Student: The target is a dihydroneopterin aldolase/epimerase domain-containing protein from Helicobacteraceae: MTLLIEHLKVEAIIGILPEEREKAQTILVDGSFSYVFAGNYLDYVAIKELITQHLISERFGLLEEALVSLHRELKESFEELTEVNLTLKKPDILRDCLVGASLSKHY

The starting nanobody, numbered sequentially along its chain: QVQLQESGGGLVQPGGSLRLSCAASGFTISSYSMGWFRQAPGKEREFVAASNGDGSRTNYADSVKGRFTISTDNAKNTVYLQMNSLNSGDTAVYYCAALSNPYRITPRPERYDYWGQGTQVTVSS

Backbone model:
Amino acid sequence: MTLLIEHLKVEAIIGILPEEREKAQTILVDGSFSYVFAGNYLDYVAIKELITQHLISERFGLLEEALVSLHRELKESFEELTEVNLTLKKPDILRDCLVGASLSKHY
Amino acid sequence: QVQLQESGGGLVQPGGSLRLSCAASGFTISSYSMGWFRQAPGKEREFVAASNGDGSRTNYADSVKGRFTISTDNAKNTVYLQMNSLNSGDTAVYYCAALSNPYRITPRPERYDYWGQGTQVTVSS
């Protein structure tokens, strides 16, 4: 079973540039969350809120650091997860491209 | 303002049972993830059990699975740790902890925002 969360918008401090450390920016989150279905569905509200609150509270520098940390938090909180794919993008930081990072983990 | 107070510790014989309580004030436990940790003399604080905000998800350290149960009573704003089949390895100070994200369960003590003072559990023959 795979749960999809697409186009999640989170306003948070992220990035290493001086202006990024001072003002929250939009983070676009796309993810897929595969799990063994044994009669219990994975709660997409719980996953969405975990991601949102974690990004807001940690004030990550690198998108890659945020990805590594999110994967750990998700697996710790949802032991049934077998695969997690996450993509984080910063749509407002560059005028001429959309930059981001992605990490996939199998468990 | 946020306070956690453990109680129910004491001396117990091997194979015995004990129930720890953690009374919370200044917040509603259903809006937090709650955890139990323990620390034996000369050792680092180790994870025991955790529960998400609505109690629907729990996690246990391998050393206590099947013997310990975390539960909550929202009316009393209290989280419990039922400890059965105790052995000498369970002797420690037990701490209650709260994490302000009710959706997160984690065994890592550095992630928890608030801590109680601890209650001593001693298992001796």
């Amino acid at each position: 079973m795979t749960l999809l969360i697409e186009h999640l918008k989170v306003e948070a401090i992220i990035g290493i540039l001086p202006e990024e450390r001072e003002k929250a920016q939009t983070i676009l989150v796309d993810g897929s969350f595969s799990y063994v279905f044994a009669g219990n569905y994975l709660d997409y509200v719980a996953i969405k809120e975990l991601i949102t609150q974690h990004l807001i509270s940690e004030r990550f520098g690198l998108l890659e650091e945020a990805l590594v940390s999110l994967h750990r938090e998700l697996k710790e909180s949802f032991e049934e997860l077998t695969e997690v794919n996450l993509t984080l993008k910063k749509p407002d930081i560059l005028r001429d491209c959309l930059v981001g990072a992605s990490l996939s983990k199998h468990y | 303002q946020v306070q956690l107070q453990e109680s129910g510790g004491g001396l117990v014989q091997p194979g015995g049972s004990l129930r720890l309580s953690c009374a919370a004030s200044g917040f509603t436990i259903s809006s937090y993830s709650m955890g139990w940790f323990r620390q034996a003399p000369g050792k680092e604080r180790e994870f025991v059990a955790a529960s998400n905000g609505d109690g629907s998800r729990t996690n246990y350290a391998d050393s206590v699975k099947g013997r310990f149960t975390i539960s909550t009573d929202n009316a009393k704003n209290t989280v419990y740790l039922q400890m059965n089949s105790l052995n000498s390895g369970d002797t420690a100070v037990y701490y209650c902890a709260a994490l302000s994200n009710p959706y997160r369960i984690t065994p890592r003590p550095e992630r928890y925002d608030y801590w109680g003072q601890g209650t001593q559990v001693t298992v001796s023959s």

Tutor: All structures and binding changes here are computed predictions, not observations.

Student: Which binds more tightly, the starting design or a mutant with R104F and R111Y in CDR3?

Tutor: The starting design is predicted to, so it remains our reference. Aromatic rings replace positive charges, but neither design has a reliable pose, so contacts cannot explain the loss.

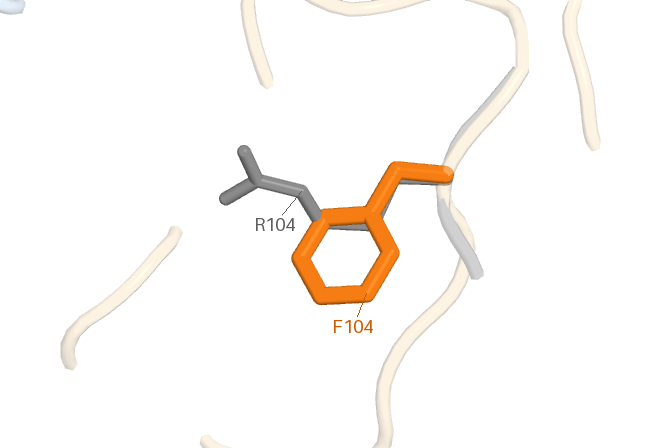
R104F, with the old binder overlaid on the new pose and no target residue close enough to draw; close-ups show old side chains gray, new ones orange and target residues blue. These views use one predicted model apiece and draw its polar contacts as dashes; a bond that most other predictions lack is treated as absent in the text.

Student: Would R57K in CDR2 with R108P in CDR3 help or hurt?

Tutor: Hurt, the model says. Lysine keeps the charge, while proline removes one and restricts the backbone. With the pose still uncertain, the cause is unclear.

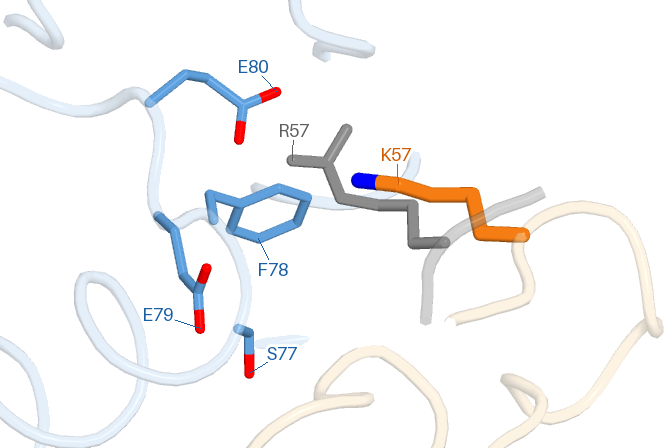
R57K with target residues S77, F78, E79 and E80.

Student: Do S100Y, P107N and R108Q in CDR3 lose or gain affinity?

Tutor: They lose predicted affinity. They add bulk, free the backbone and remove a charge, but again there is no trustworthy pose to interpret.

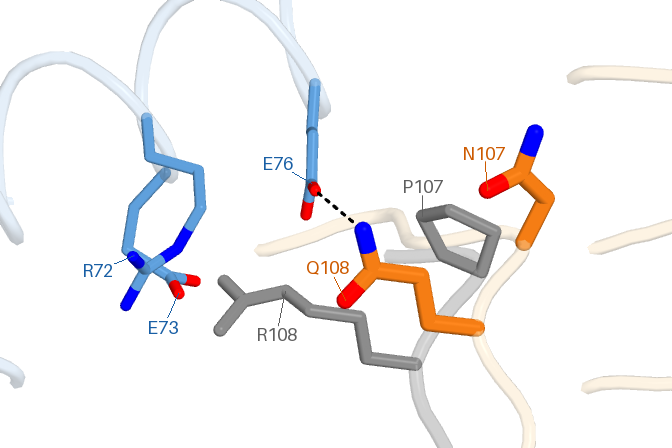
R108Q and P107N with target residues R72, E73 and E76.

Student: Does a mutant with Y103W, T106Y and R111H hold on more tightly?

Tutor: Seemingly not; its predicted grip loosens. These aromatic swaps in CDR3 leave the pose unresolved, and we keep the starting design.

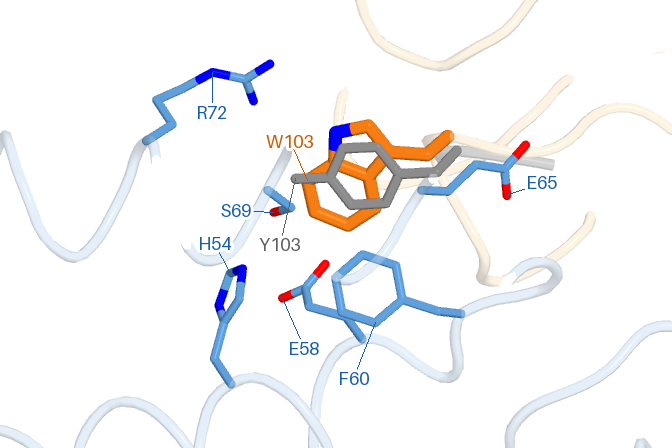
Y103W, with the old binder overlaid on the new pose, and target residues H54, E58, F60, E65, S69 and R72.

Student: R104M and I105L in CDR3: good idea or bad?

Tutor: Good idea; predicted affinity rises sharply, and this becomes the reference. A definite pose emerges. M104 nestles against the target's helical residues L50, H54 and E73, while L105's backbone hydrogen-bonds to target S77. Flexible, nonpolar methionine plausibly suits that patch better than arginine, though the swaps share the credit.

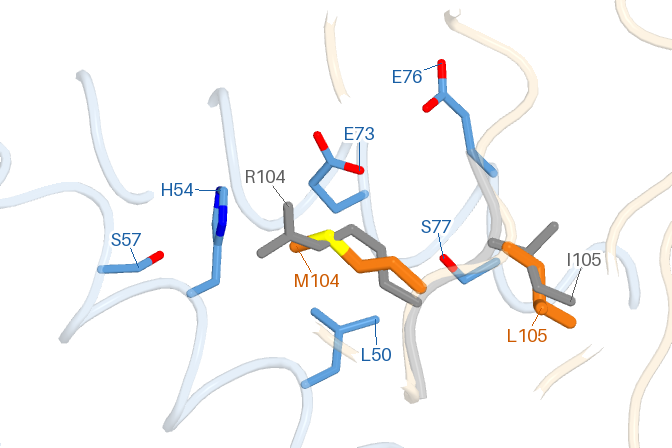
R104M and I105L with target residues L50, H54, E73, E76 and S77.

Student: Which binds better, the reference or a mutant with N52S, S100G and Y103W?

Tutor: The mutant, by prediction, so all three carry forward. Binder position 52, in CDR2, makes no lasting contact either way, and 100 only grazes target Q53. Like tyrosine, W103 lies against target A46, E49 and L50, but it leaves Q53 and adds a backbone hydrogen bond to S77. Binder P102 now meets Q53, and N101 bonds to L50's backbone, while M104 leaves L50. The loop may sit better overall; no single swap is isolated.

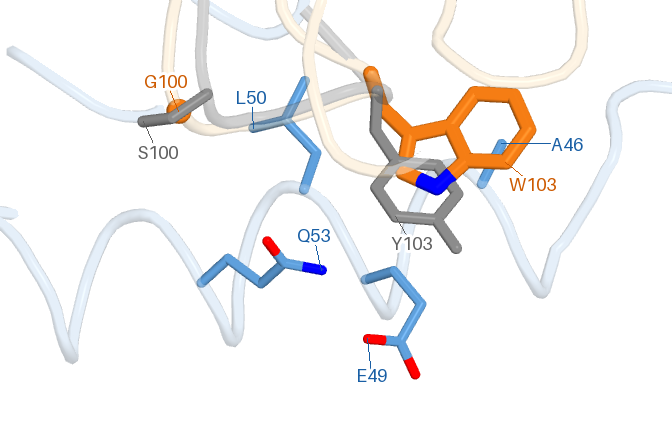
Y103W and S100G with target residues A46, E49, L50 and Q53.

Student: Would N59K in CDR2 help or hurt?

Tutor: It is expected to help, and joins the reference. Lysine keeps asparagine's hydrogen bond to the backbone of target E76 and adds a salt bridge to E79, in a target loop. That charge pairing probably explains the gain, despite binder W103 losing its bond to S77.

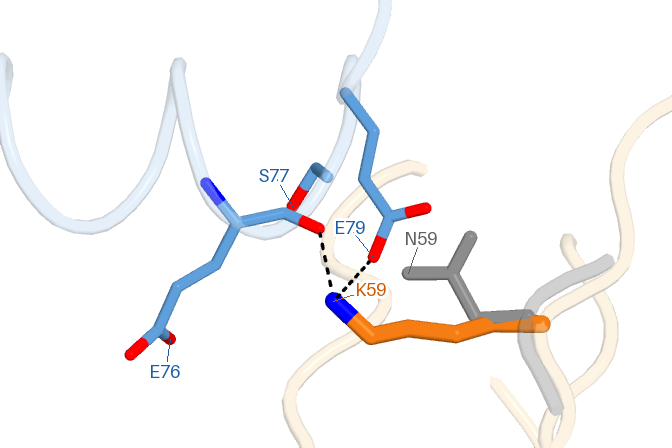
N59K with target residues E76, S77 and E79.

Student: Do M104N, L105S and R108H lose or gain affinity?

Tutor: They lose a great deal of predicted affinity, and the pose becomes unreliable. In the reference, M104 rests on target H54 and E73, L105 on S77, and R108 forms salt bridges with E73 and E76. Smaller polar residues and a mostly neutral histidine probably sacrifice both packing and charge pairing.

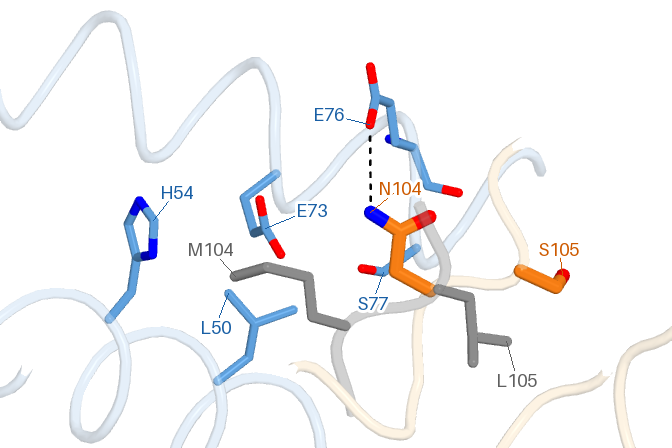
M104N and L105S with target residues L50, H54, E73, E76 and S77.

Student: Does W103Y alone hold on more tightly?

Tutor: Seemingly not; its predicted grip stays similar, so we keep tryptophan. Tyrosine covers the same target A46, E49 and L50, losing a hydrogen bond to E49 but reaching Q53. Binder M104 regains L50, and R57 bonds to the backbone of target S77. Either ring appears to suit this helix face.

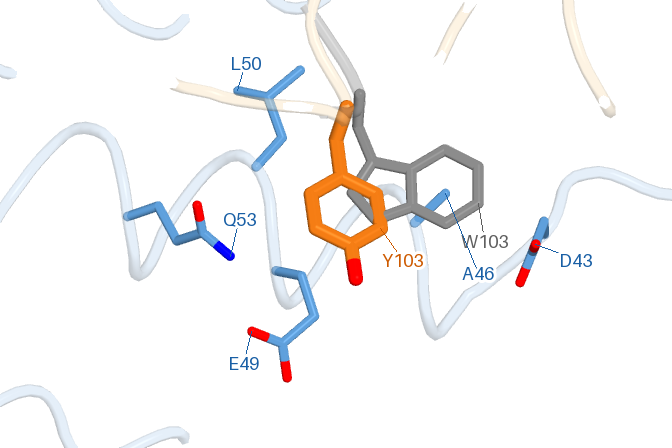
W103Y with target residues D43, A46, E49, L50 and Q53.

Student: W103Y with M104G and L105P: good idea or bad?

Tutor: Bad idea; computed binding plummets, and no dependable pose remains. Tyrosine alone is tolerated, which points to the other swaps. Glycine has no side chain to lay against target H54 and E73, and proline restricts the backbone where L105 bonds to target S77.

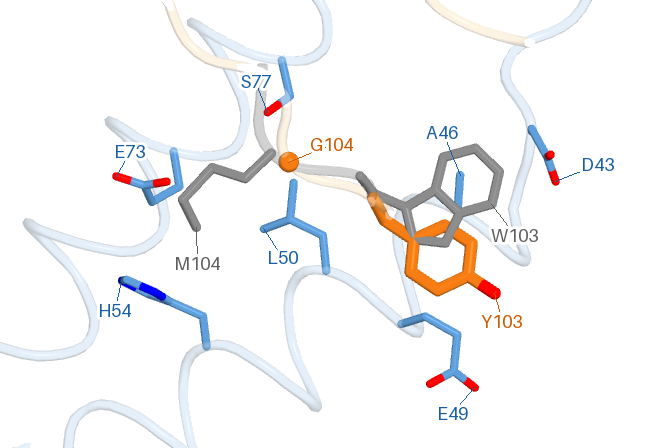
W103Y and M104G with target residues D43, A46, E49, L50, H54, E73 and S77.

Student: Which binds more tightly, the reference or a mutant with K59N, W103Y and M104A?

Tutor: The reference, by a wide predicted margin. Y103 packs as it does alone, but A104 merely brushes target L50, E73 and S77 and misses H54. N59 keeps the bond to target E76's backbone and loses the E79 salt bridge, though binder K65 picks one up. Both the shorter side chain at 104 and the lost lysine probably contribute.

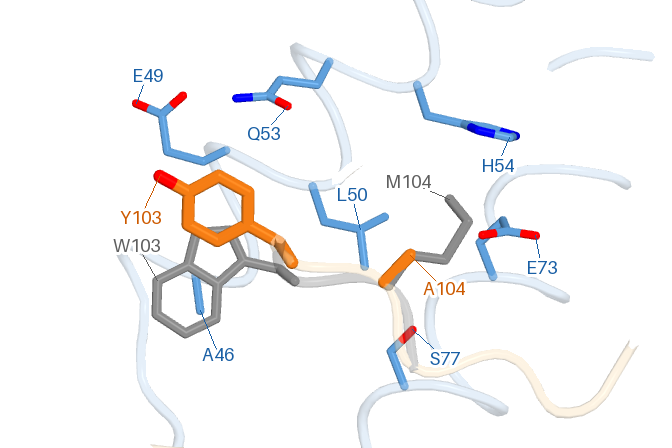
W103Y and M104A with target residues A46, E49, L50, Q53, H54, E73 and S77.

Student: Would W103Y with R108K help or hurt?

Tutor: Hurt badly, according to the model. Y103 keeps its usual packing, so R108K is the likely cause. Arginine lies against target R72, despite their like charges, and pairs with both E73 and E76. Lysine stays near R72 but pairs only with E76, and binder R111 loses its salt bridge to target E58. Arginine's broad, flat tip seems to matter beyond its charge.

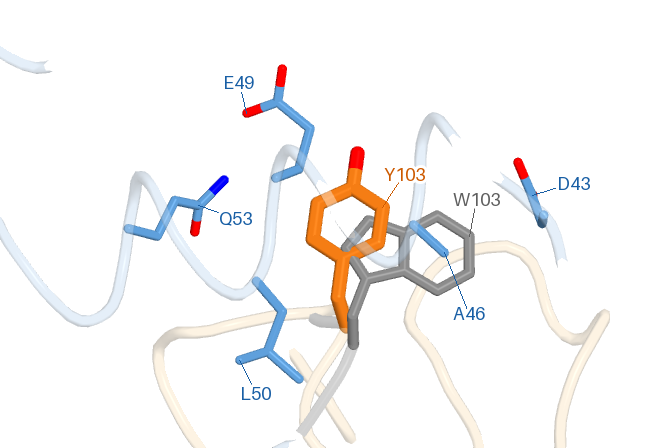
W103Y with target residues D43, A46, E49, L50 and Q53.

Student: Do K59N, W103Y and L105I lose or gain affinity?

Tutor: They lose predicted affinity heavily. Y103 packs as before. N59 offers target E79 only a hydrogen bond and leaves E76. I105 keeps the backbone bond to target S77 but no longer rests against it, perhaps because isoleucine branches nearer the backbone. That may add to the cost of removing lysine, but the effects aren't separated.

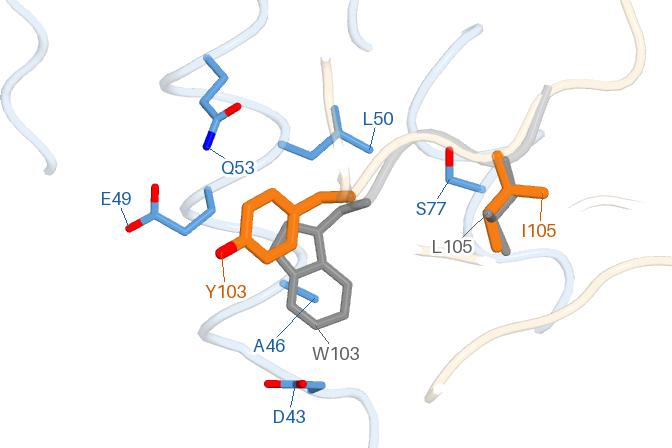
W103Y and L105I with target residues D43, A46, E49, L50, Q53 and S77.

Student: Does a mutant with P102E and P107L in CDR3 hold on more tightly?

Tutor: Seemingly not; its modelled grip loosens. E102 hydrogen-bonds to target Q53 where proline packed, and position 107 just skims target E76 either way. Binder N101 and M104 even gain packing, so contacts don't explain the loss. The prolines may brace the loop.

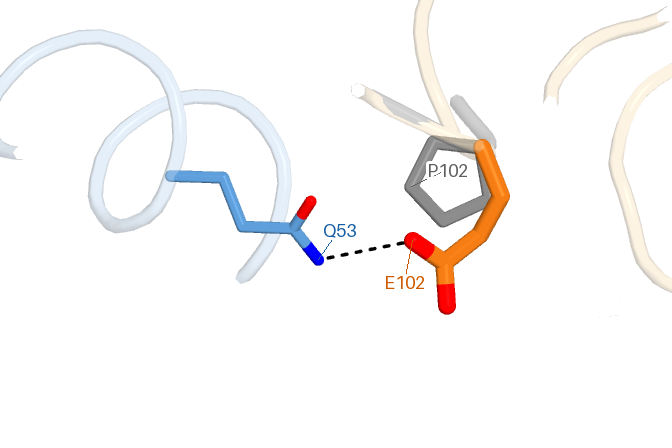
P102E with target residue Q53.

Student: R57Y and T106Y: good idea or bad?

Tutor: Bad idea; predicted binding drops steeply, and the pose turns uncertain. R57 leans on target F78 and forms a salt bridge with E80, while T106 hydrogen-bonds to target E76. Tyrosine cannot supply the charge at 57 and may be too bulky at 106; either could be responsible.

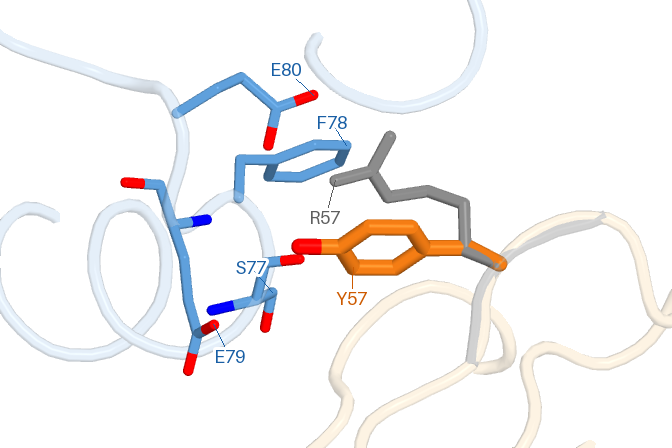
R57Y, with the mutant overlaid on the reference pose, and target residues S77, F78, E79 and E80.

Student: Which binds more tightly, P102L or the reference?

Tutor: The reference is predicted to. Leucine loses proline's contact with target Q53, and binder L105 stops packing against target S77, although R57 gains a bond to S77's backbone. As with glutamate here, losing proline's rigidity may unsettle the loop.

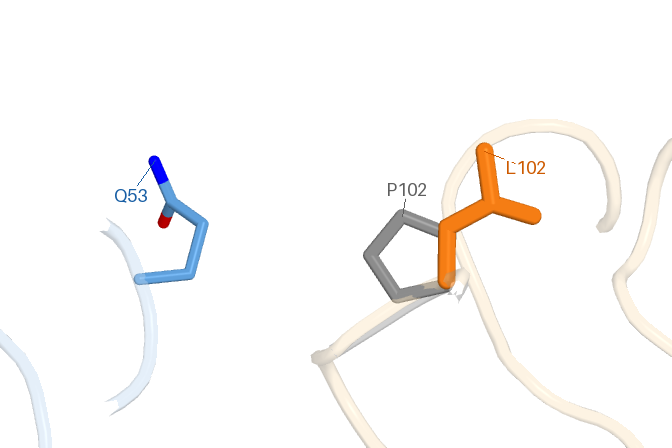
P102L with target residue Q53.

Student: Which design is best overall?

Tutor: The one carrying N52S, N59K, S100G, Y103W, R104M and I105L. It has a confidently modelled interface and is predicted to bind far better than the start: QVQLQESGGGLVQPGGSLRLSCAASGFTISSYSMGWFRQAPGKEREFVAASSGDGSRTKYADSVKGRFTISTDNAKNTVYLQMNSLNSGDTAVYYCAALGNPWMLTPRPERYDYWGQGTQVTVSS

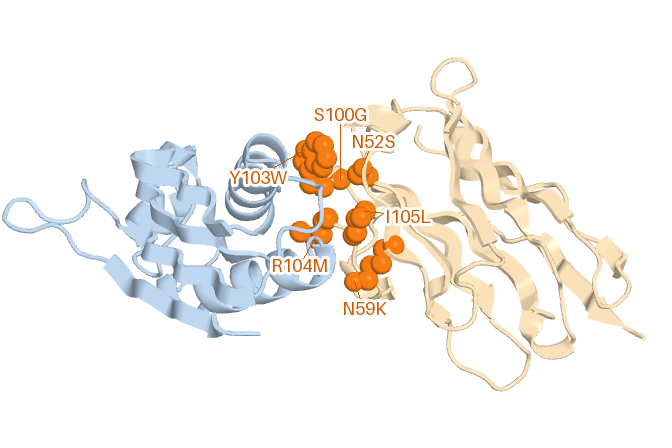
The final complex, with the target pale blue, the binder pale orange and side chains that differ from the start as orange spheres.

Student: What does this target want from a binder?

Tutor: The predictions favor close CDR3 packing on its helices, flanked by positive charges facing its glutamates. For packing, they favor proline at binder position 102 against target Q53, tryptophan or tyrosine at 103 over A46, E49 and L50, methionine at 104 against H54 and E73, and leucine at 105 against S77. Binder N101 and T106 add hydrogen bonds to target L50's backbone and E76.

For charge, they favor arginine at binder position 108 for target E73 and E76, and lysine at 59 for E79. Binder R57 pairs with target E80, and R111 with E58 and E73, though neither is changed alone.

They disfavor replacing P102, putting lysine at 108 and removing the charge at 59. On the weaker evidence of combined swaps, also avoid small or polar residues at 104, serine, proline or isoleucine at 105, and tyrosine at 57 and 106.